Scientist: The target is a catechol 2,3-dioxygenase-like lactoylglutathione lyase family enzyme from Micromonospora pisi: MTTRLHHLAITATDLAKSAPGYDAILGVLGYRRHITTDAICTWNGREPEILLYPAEGDDRTPHQHGRPGWQHSAFTVADRATVHAAHEAAVDSGWTVVHPPKEYNYTPGYFAVFVEDLDGVRLEIAHIPATGK

The starting nanobody is: QVQLAESGGGLVQAGGSLRLSCAASGRDFTIITMGWFRQAPGKERDFVAGIGGRTGYTYYADSVKGRFTITRDNYKNTLYLQMDSLKPEDTAVYYCKGGFRSGSTGTVFDVWGQGTLVTVSS

Structure prediction before any mutation:
Amino acid sequence: MTTRLHHLAITATDLAKSAPGYDAILGVLGYRRHITTDAICTWNGREPEILLYPAEGDDRTPHQHGRPGWQHSAFTVADRATVHAAHEAAVDSGWTVVHPPKEYNYTPGYFAVFVEDLDGVRLEIAHIPATGK
Amino acid sequence: QVQLAESGGGLVQAGGSLRLSCAASGRDFTIITMGWFRQAPGKERDFVAGIGGRTGYTYYADSVKGRFTITRDNYKNTLYLQMDSLKPEDTAVYYCKGGFRSGSTGTVFDVWGQGTLVTVSS
């Protein structure tokens, strides 16, 4: 068996408000909503699975990208059209567009969009052509 | 559900022009993206052009930049592809594709048209 990330869990200030945006963006990426309760929403169909939990306690301070902790997550997609679709889904959902779709110099043809959810949790959606072939 | 109906394909001489249309019908949805793909004989389906449903941003495959123009008529709910300076290598079946979000379920889904043949003769 090969080690892999099985799931990624994210905390939202308001689960009911945040889940529809994840439906749109993750739906573009090929996920589907799986479990829906007051305590959790999940998406499967791709790996890793994505889990969304409501915040606990009284602290509702939004995620701050520059603090120690999870800086962002990156999803790979098959083509540039899907990067554009994820961008449109983020705009449709009222998410923040940090960097609109463009090429990056990391490897040839690297094309990505960076967005943040309603709580500032940062996602990258990237088309990353295979190096050399 | 959403349905896509394509038209405008045909035979055209190299250097000529053609306009493809794709009418989207249905209700209770939002458009995430719409675009055109093509499949030449013996080849995989390739992206041609796209337009964002919310931003209206247009984007093109390198092979068609400057020759093809994608537009959308919001009143007719129709997508267009204006193809100018056509070359024999543009010969393919052209497919309309849309990405949509259901207003009733929130589900994101794709719809493909049936395709329209474009033949560019030398």

Where does it sit?

Colleague: Mainly against the target helix spanning Ala81 to Asp92, and beside it on the target's Ala24, Gly27 and Val28. Numbering is sequential along each chain. All structures and outcomes here are computed predictions, not measurements.

Scientist: What does Thr55→Ser do in CDR2?

Colleague: It is predicted to impair binding. Threonine hydrogen-bonds to target Glu88 through backbone and side chain, and touches Val91. Serine keeps the hydroxyl but gives no reliable pose, so the missing methyl probably matters.

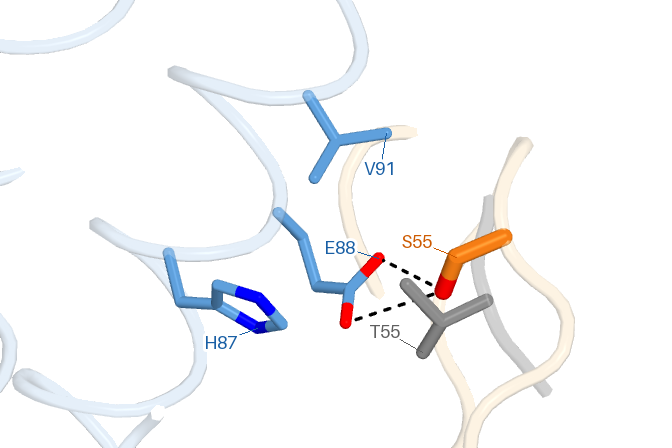
Thr55→Ser near target Glu88 and Val91, with the old side chain gray, the new orange and target residues blue. Throughout, dashed lines are the polar contacts of just the one model drawn; the text goes by what most predictions agree on, which may be fewer bonds.

Scientist: And Thr55→Arg?

Colleague: The calculation strongly disfavors it. Arginine could in principle pair with target Glu88, but the placement becomes uncertain, suggesting that a long chain cannot replace threonine's close fit.

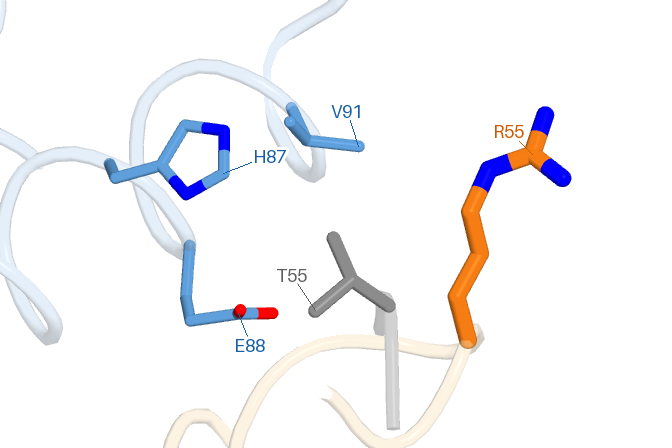
Thr55→Arg overlaid on the parent pose, near target Glu88 and Val91.

Scientist: What about Arg101→Asn in CDR3?

Colleague: Binding is predicted to be much weaker. Arginine hydrogen-bonds to target Pro20's backbone, touches Ala24 and forms a salt bridge with Asp92. Short, neutral asparagine probably cannot span these, and no dependable pose emerges.

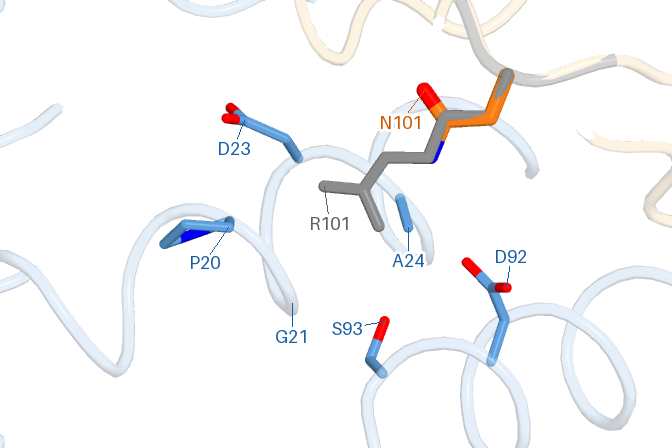
Arg101→Asn overlaid on the parent pose, near target Pro20, Ala24 and Asp92.

Scientist: Gly53→Arg, in CDR2?

Colleague: That is expected to hurt badly. Glycine only grazes target Glu88, and the variant has no trustworthy pose. The contacts don't show why.

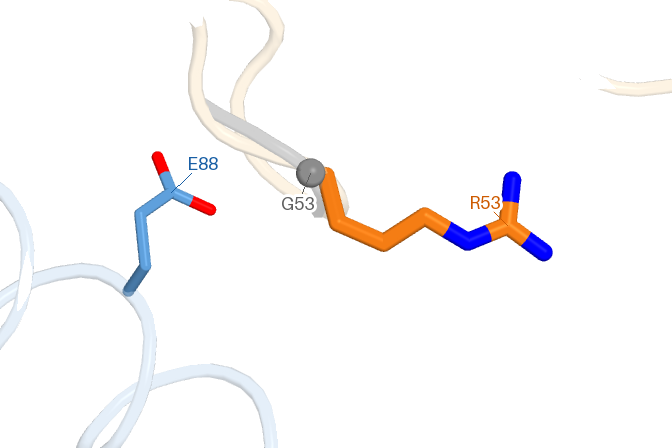
Gly53→Arg near target Glu88.

Scientist: Suppose we combine Thr33→Ser, Gly52→Asn, Arg54→Phe and Arg101→Lys, across all three CDRs.

Colleague: The set is strongly disfavored by the calculation, and its placement is unclear. In the parent, Thr33 touches target Ala85 and Glu88, Gly52 skims Glu88, and both arginines pair with Asp92. Phenylalanine cannot form that salt bridge, but no single swap can be blamed.

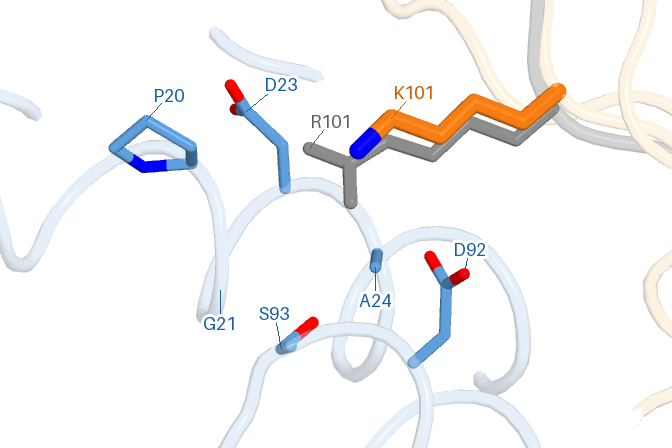
Arg101→Lys overlaid on the parent pose, near target Pro20, Ala24 and Asp92.

Scientist: How does Thr33→Val fare in CDR1?

Colleague: It is predicted to improve binding, and becomes the parent. Valine keeps threonine's contacts with target Ala85 and Glu88. The shape is similar, but a methyl replaces the hydroxyl, which probably suits the nonpolar alanine better.

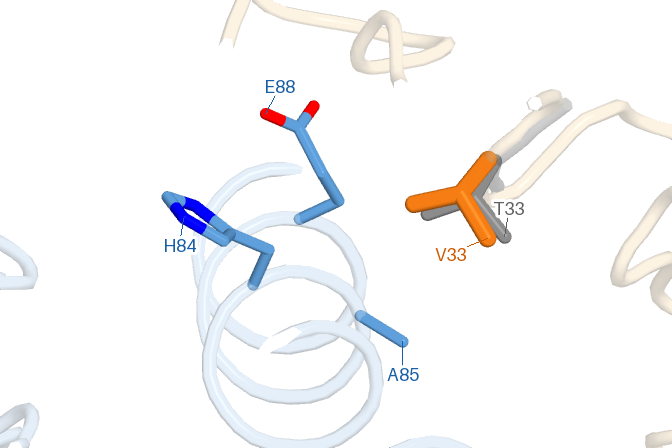
Thr33→Val near target Ala85 and Glu88.

Scientist: With Val33 in place, what about Val108→Ala in CDR3?

Colleague: This variant is predicted to bind far more weakly, with no settled pose. Valine rests against target Ala24, Gly27 and Val28. Those small, nonpolar residues offer a surface that alanine is probably too short to cover.

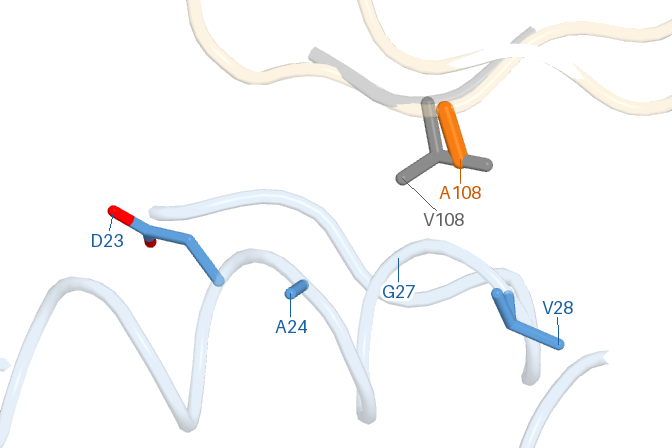
Val108→Ala near target Ala24, Gly27 and Val28.

Scientist: And Val108→Asp?

Colleague: It too is expected to hurt greatly, and the pose is unreliable. Aspartate is near valine's size, but burying its charge against that nonpolar patch would likely be costly.

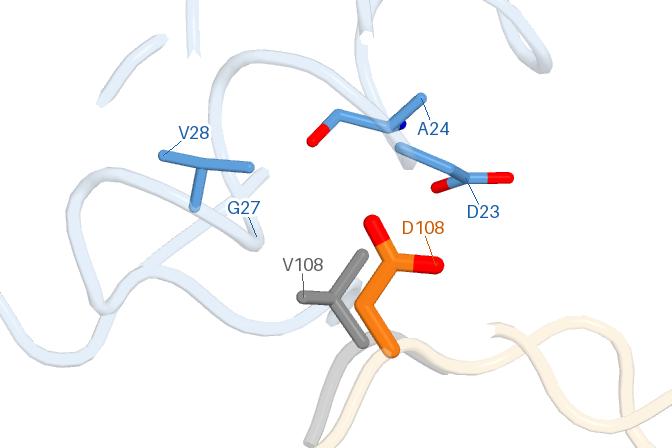
Val108→Asp overlaid on the parent pose, near target Ala24, Gly27 and Val28.

Scientist: What of Ile32→Pro in CDR1, with Arg54→Tyr, Tyr57→Arg and Tyr59→Arg in CDR2?

Colleague: Together they are predicted to impair binding severely, leaving the placement in doubt. Ile32 lies against target Ala85 and Glu88, Arg54 pairs with Asp92, and both tyrosines touch His84. A lost salt bridge or a proline-distorted loop could contribute, but the effects cannot be separated.

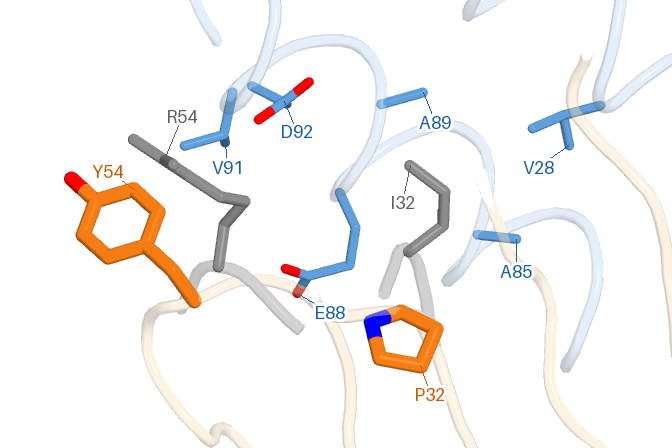
Arg54→Tyr and Ile32→Pro overlaid on the parent pose, near target Ala85, Glu88 and Asp92.

Scientist: What happens with Thr55→Val?

Colleague: The calculation disfavors it heavily and finds no dependable pose. Valine keeps threonine's shape but cannot make its side-chain hydrogen bond to target Glu88. Taken with serine, this suggests the position needs both hydroxyl and methyl.

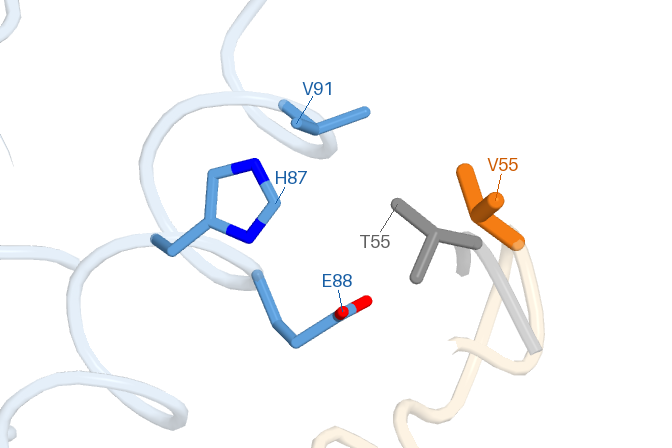
Thr55→Val overlaid on the parent pose, near target Glu88 and Val91.

Scientist: Tyr57→Met, in CDR2?

Colleague: That is predicted to bind more tightly, so it is carried forward. Methionine touches target His84, as tyrosine does. Its flexible chain may fit the ring better, though the contacts alone don't explain the gain.

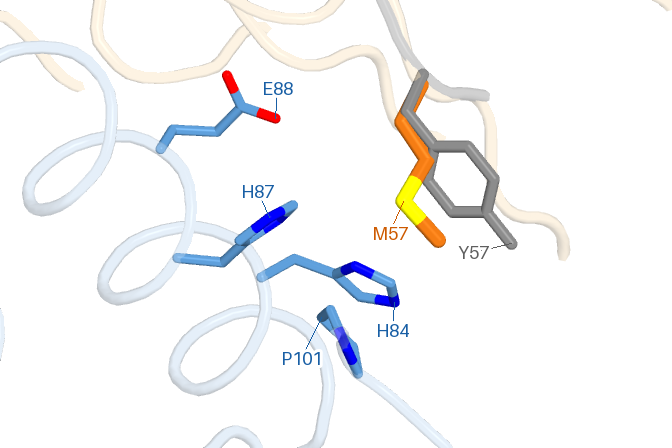
Tyr57→Met near target His84 and Pro101.

Scientist: From that parent, what about Ile32→Gln, Arg54→Lys, Met57→Val and Tyr59→Ser?

Colleague: Much weaker binding is predicted, without a reliable pose. Glutamine brings polarity where isoleucine meets target Ala85, lysine shortens the reach toward Asp92, and valine and serine offer His84 less surface. Any of these might contribute.

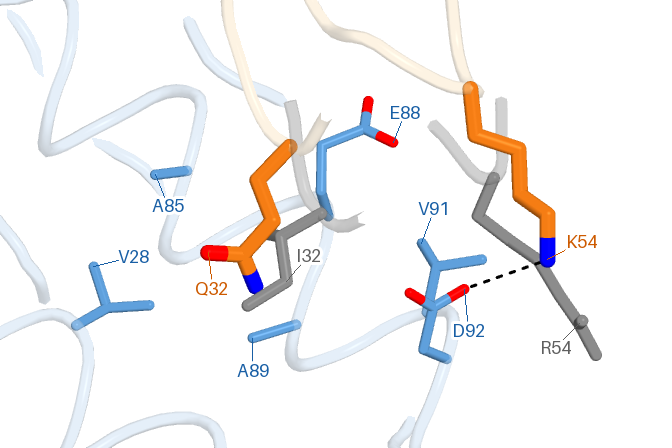
Ile32→Gln and Arg54→Lys near target Ala85, Glu88 and Asp92.

Scientist: How about Arg101→Ser?

Colleague: It is expected to hurt considerably, and the placement is uncertain. In this parent, arginine no longer pairs with target Asp92 but still reaches Pro20's backbone and Ala24. As with asparagine, lost length is a plausible cause.

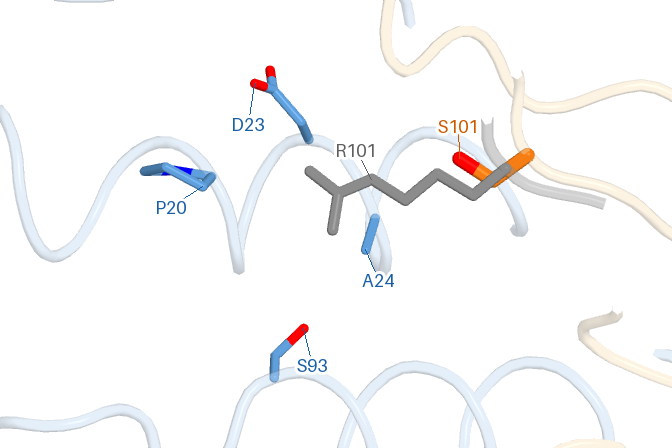
Arg101→Ser near target Pro20 and Ala24.

Scientist: Now take Arg54→Lys and Thr55→Gly in CDR2, with Gly106→Tyr and Val108→Ile in CDR3.

Colleague: The combination is strongly disfavored by the calculation, with no clear pose. Glycine removes the hydroxyl that bonds to target Glu88, and lysine alters the partner for Asp92. Bulk is added where Gly106 brushes target Asp23 and Val108 covers the nonpolar patch. Their individual effects are unresolved.

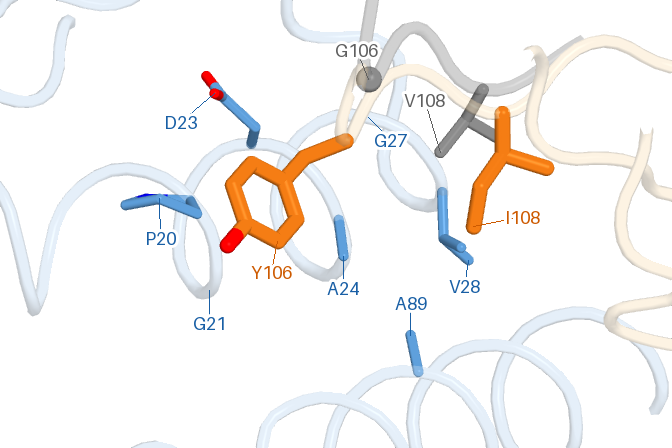
Val108→Ile and Gly106→Tyr overlaid on the parent pose, near target Asp23, Ala24, Gly27 and Val28.

Scientist: What does Val33→Ala do?

Colleague: It is predicted to impair binding sharply, and the pose becomes doubtful. Both threonine and valine reach target Ala85 and Glu88, so alanine probably leaves a gap against the helix.

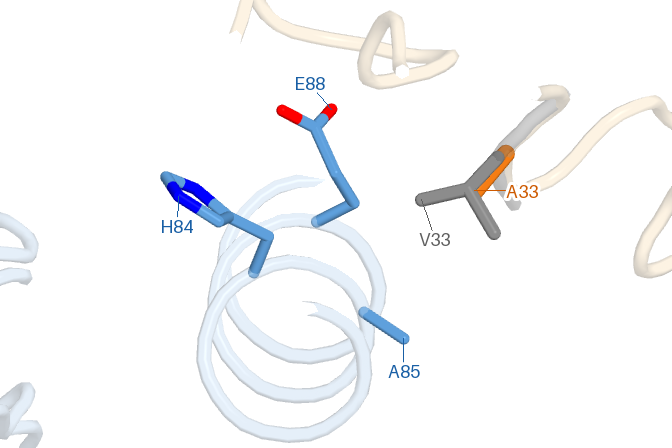
Val33→Ala overlaid on the parent pose, near target Ala85 and Glu88.

Scientist: And Gly106→Tyr alone?

Colleague: The variant is predicted to bind much more weakly. Glycine's faint touch on target Asp23 goes, and tyrosine finds no lasting partner, although binder Met57 gains target Pro101. The contacts don't explain so large a drop; the loop may need glycine's flexibility.

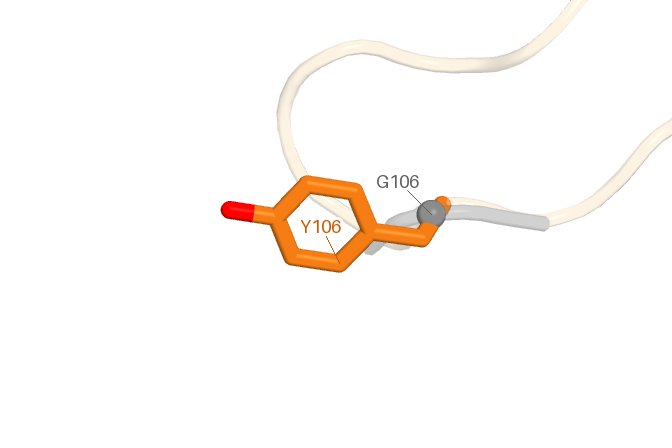
Gly106→Tyr, with no target residue close enough to draw.

Scientist: What about Asp28→Thr in CDR1, Gly53→His and Tyr59→Asp in CDR2, and Gly99→Ile in CDR3?

Colleague: This set is expected to help, and becomes the parent. Where Tyr59 only rests against target His84, aspartate also hydrogen-bonds to it, forms a salt bridge with Arg80 and touches Phe111. Ile99 covers target Ala81, Thr82 and Ala85, where glycine makes no steady contact. His53 keeps the backbone hydrogen bond to target Glu88 that Gly53 makes in the preceding parent, and position 28 stays off the interface.

The pose also shifts. Binder Val33 trades target Glu88 for His84, and framework Phe37 gains Asp79 and Ala81. Binder Arg101 loses its bond to target Pro20, and Val108 loses Ala24. The new charge pairing and nonpolar cover plausibly outweigh those losses, but no swap earns the credit alone.

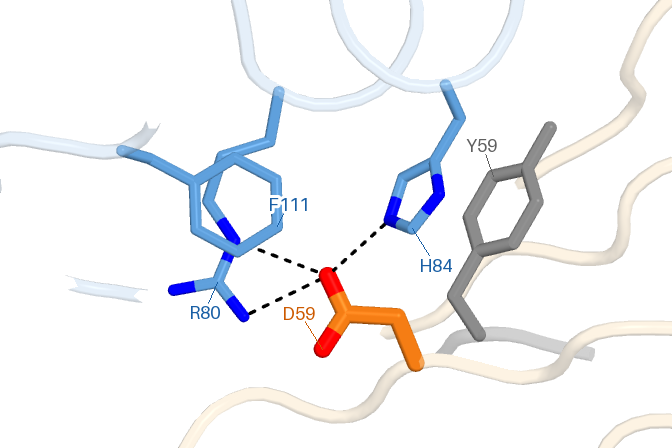
Tyr59→Asp near target Arg80, His84 and Phe111.

Scientist: Which design is best overall?

Colleague: That one, carrying Asp28→Thr, Thr33→Val, Gly53→His, Tyr57→Met, Tyr59→Asp and Gly99→Ile. It is predicted to bind far more tightly than the start, with a confidently modelled interface: QVQLAESGGGLVQAGGSLRLSCAASGRTFTIIVMGWFRQAPGKERDFVAGIGHRTGMTDYADSVKGRFTITRDNYKNTLYLQMDSLKPEDTAVYYCKGIFRSGSTGTVFDVWGQGTLVTVSS

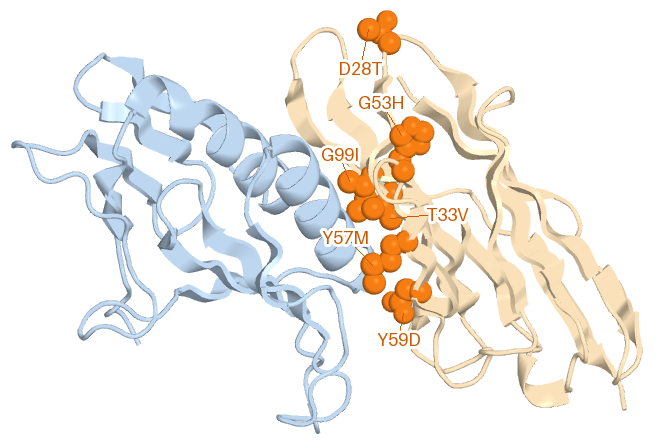
The final complex, with the target pale blue, the binder pale orange and side chains differing from the start as orange spheres.

Scientist: So what does this target want from a binder?

Colleague: The predictions favor nonpolar side chains over its small residues: binder Ile32, Val33 and Ile99 around target Ala85, Val108 on Gly27 and Val28, and flexible Met57 against His84 and Pro101. Target Glu88 takes backbone hydrogen bonds from binder positions 53 to 55, and Thr55 beats every replacement tried. Opposite charges flank this core: binder Arg54 with target Asp92, Asp59 with Arg80, and Lys97 with Asp79. Binder Asp62 remains near the like-charged target Glu103, an untested possible weakness.

The predictions disfavor alanine at binder position 33 or 108, aspartate at 108, arginine at 53 and tyrosine at 106. They also disfavor short replacements for binder Arg101, though that evidence comes from before the pose shift.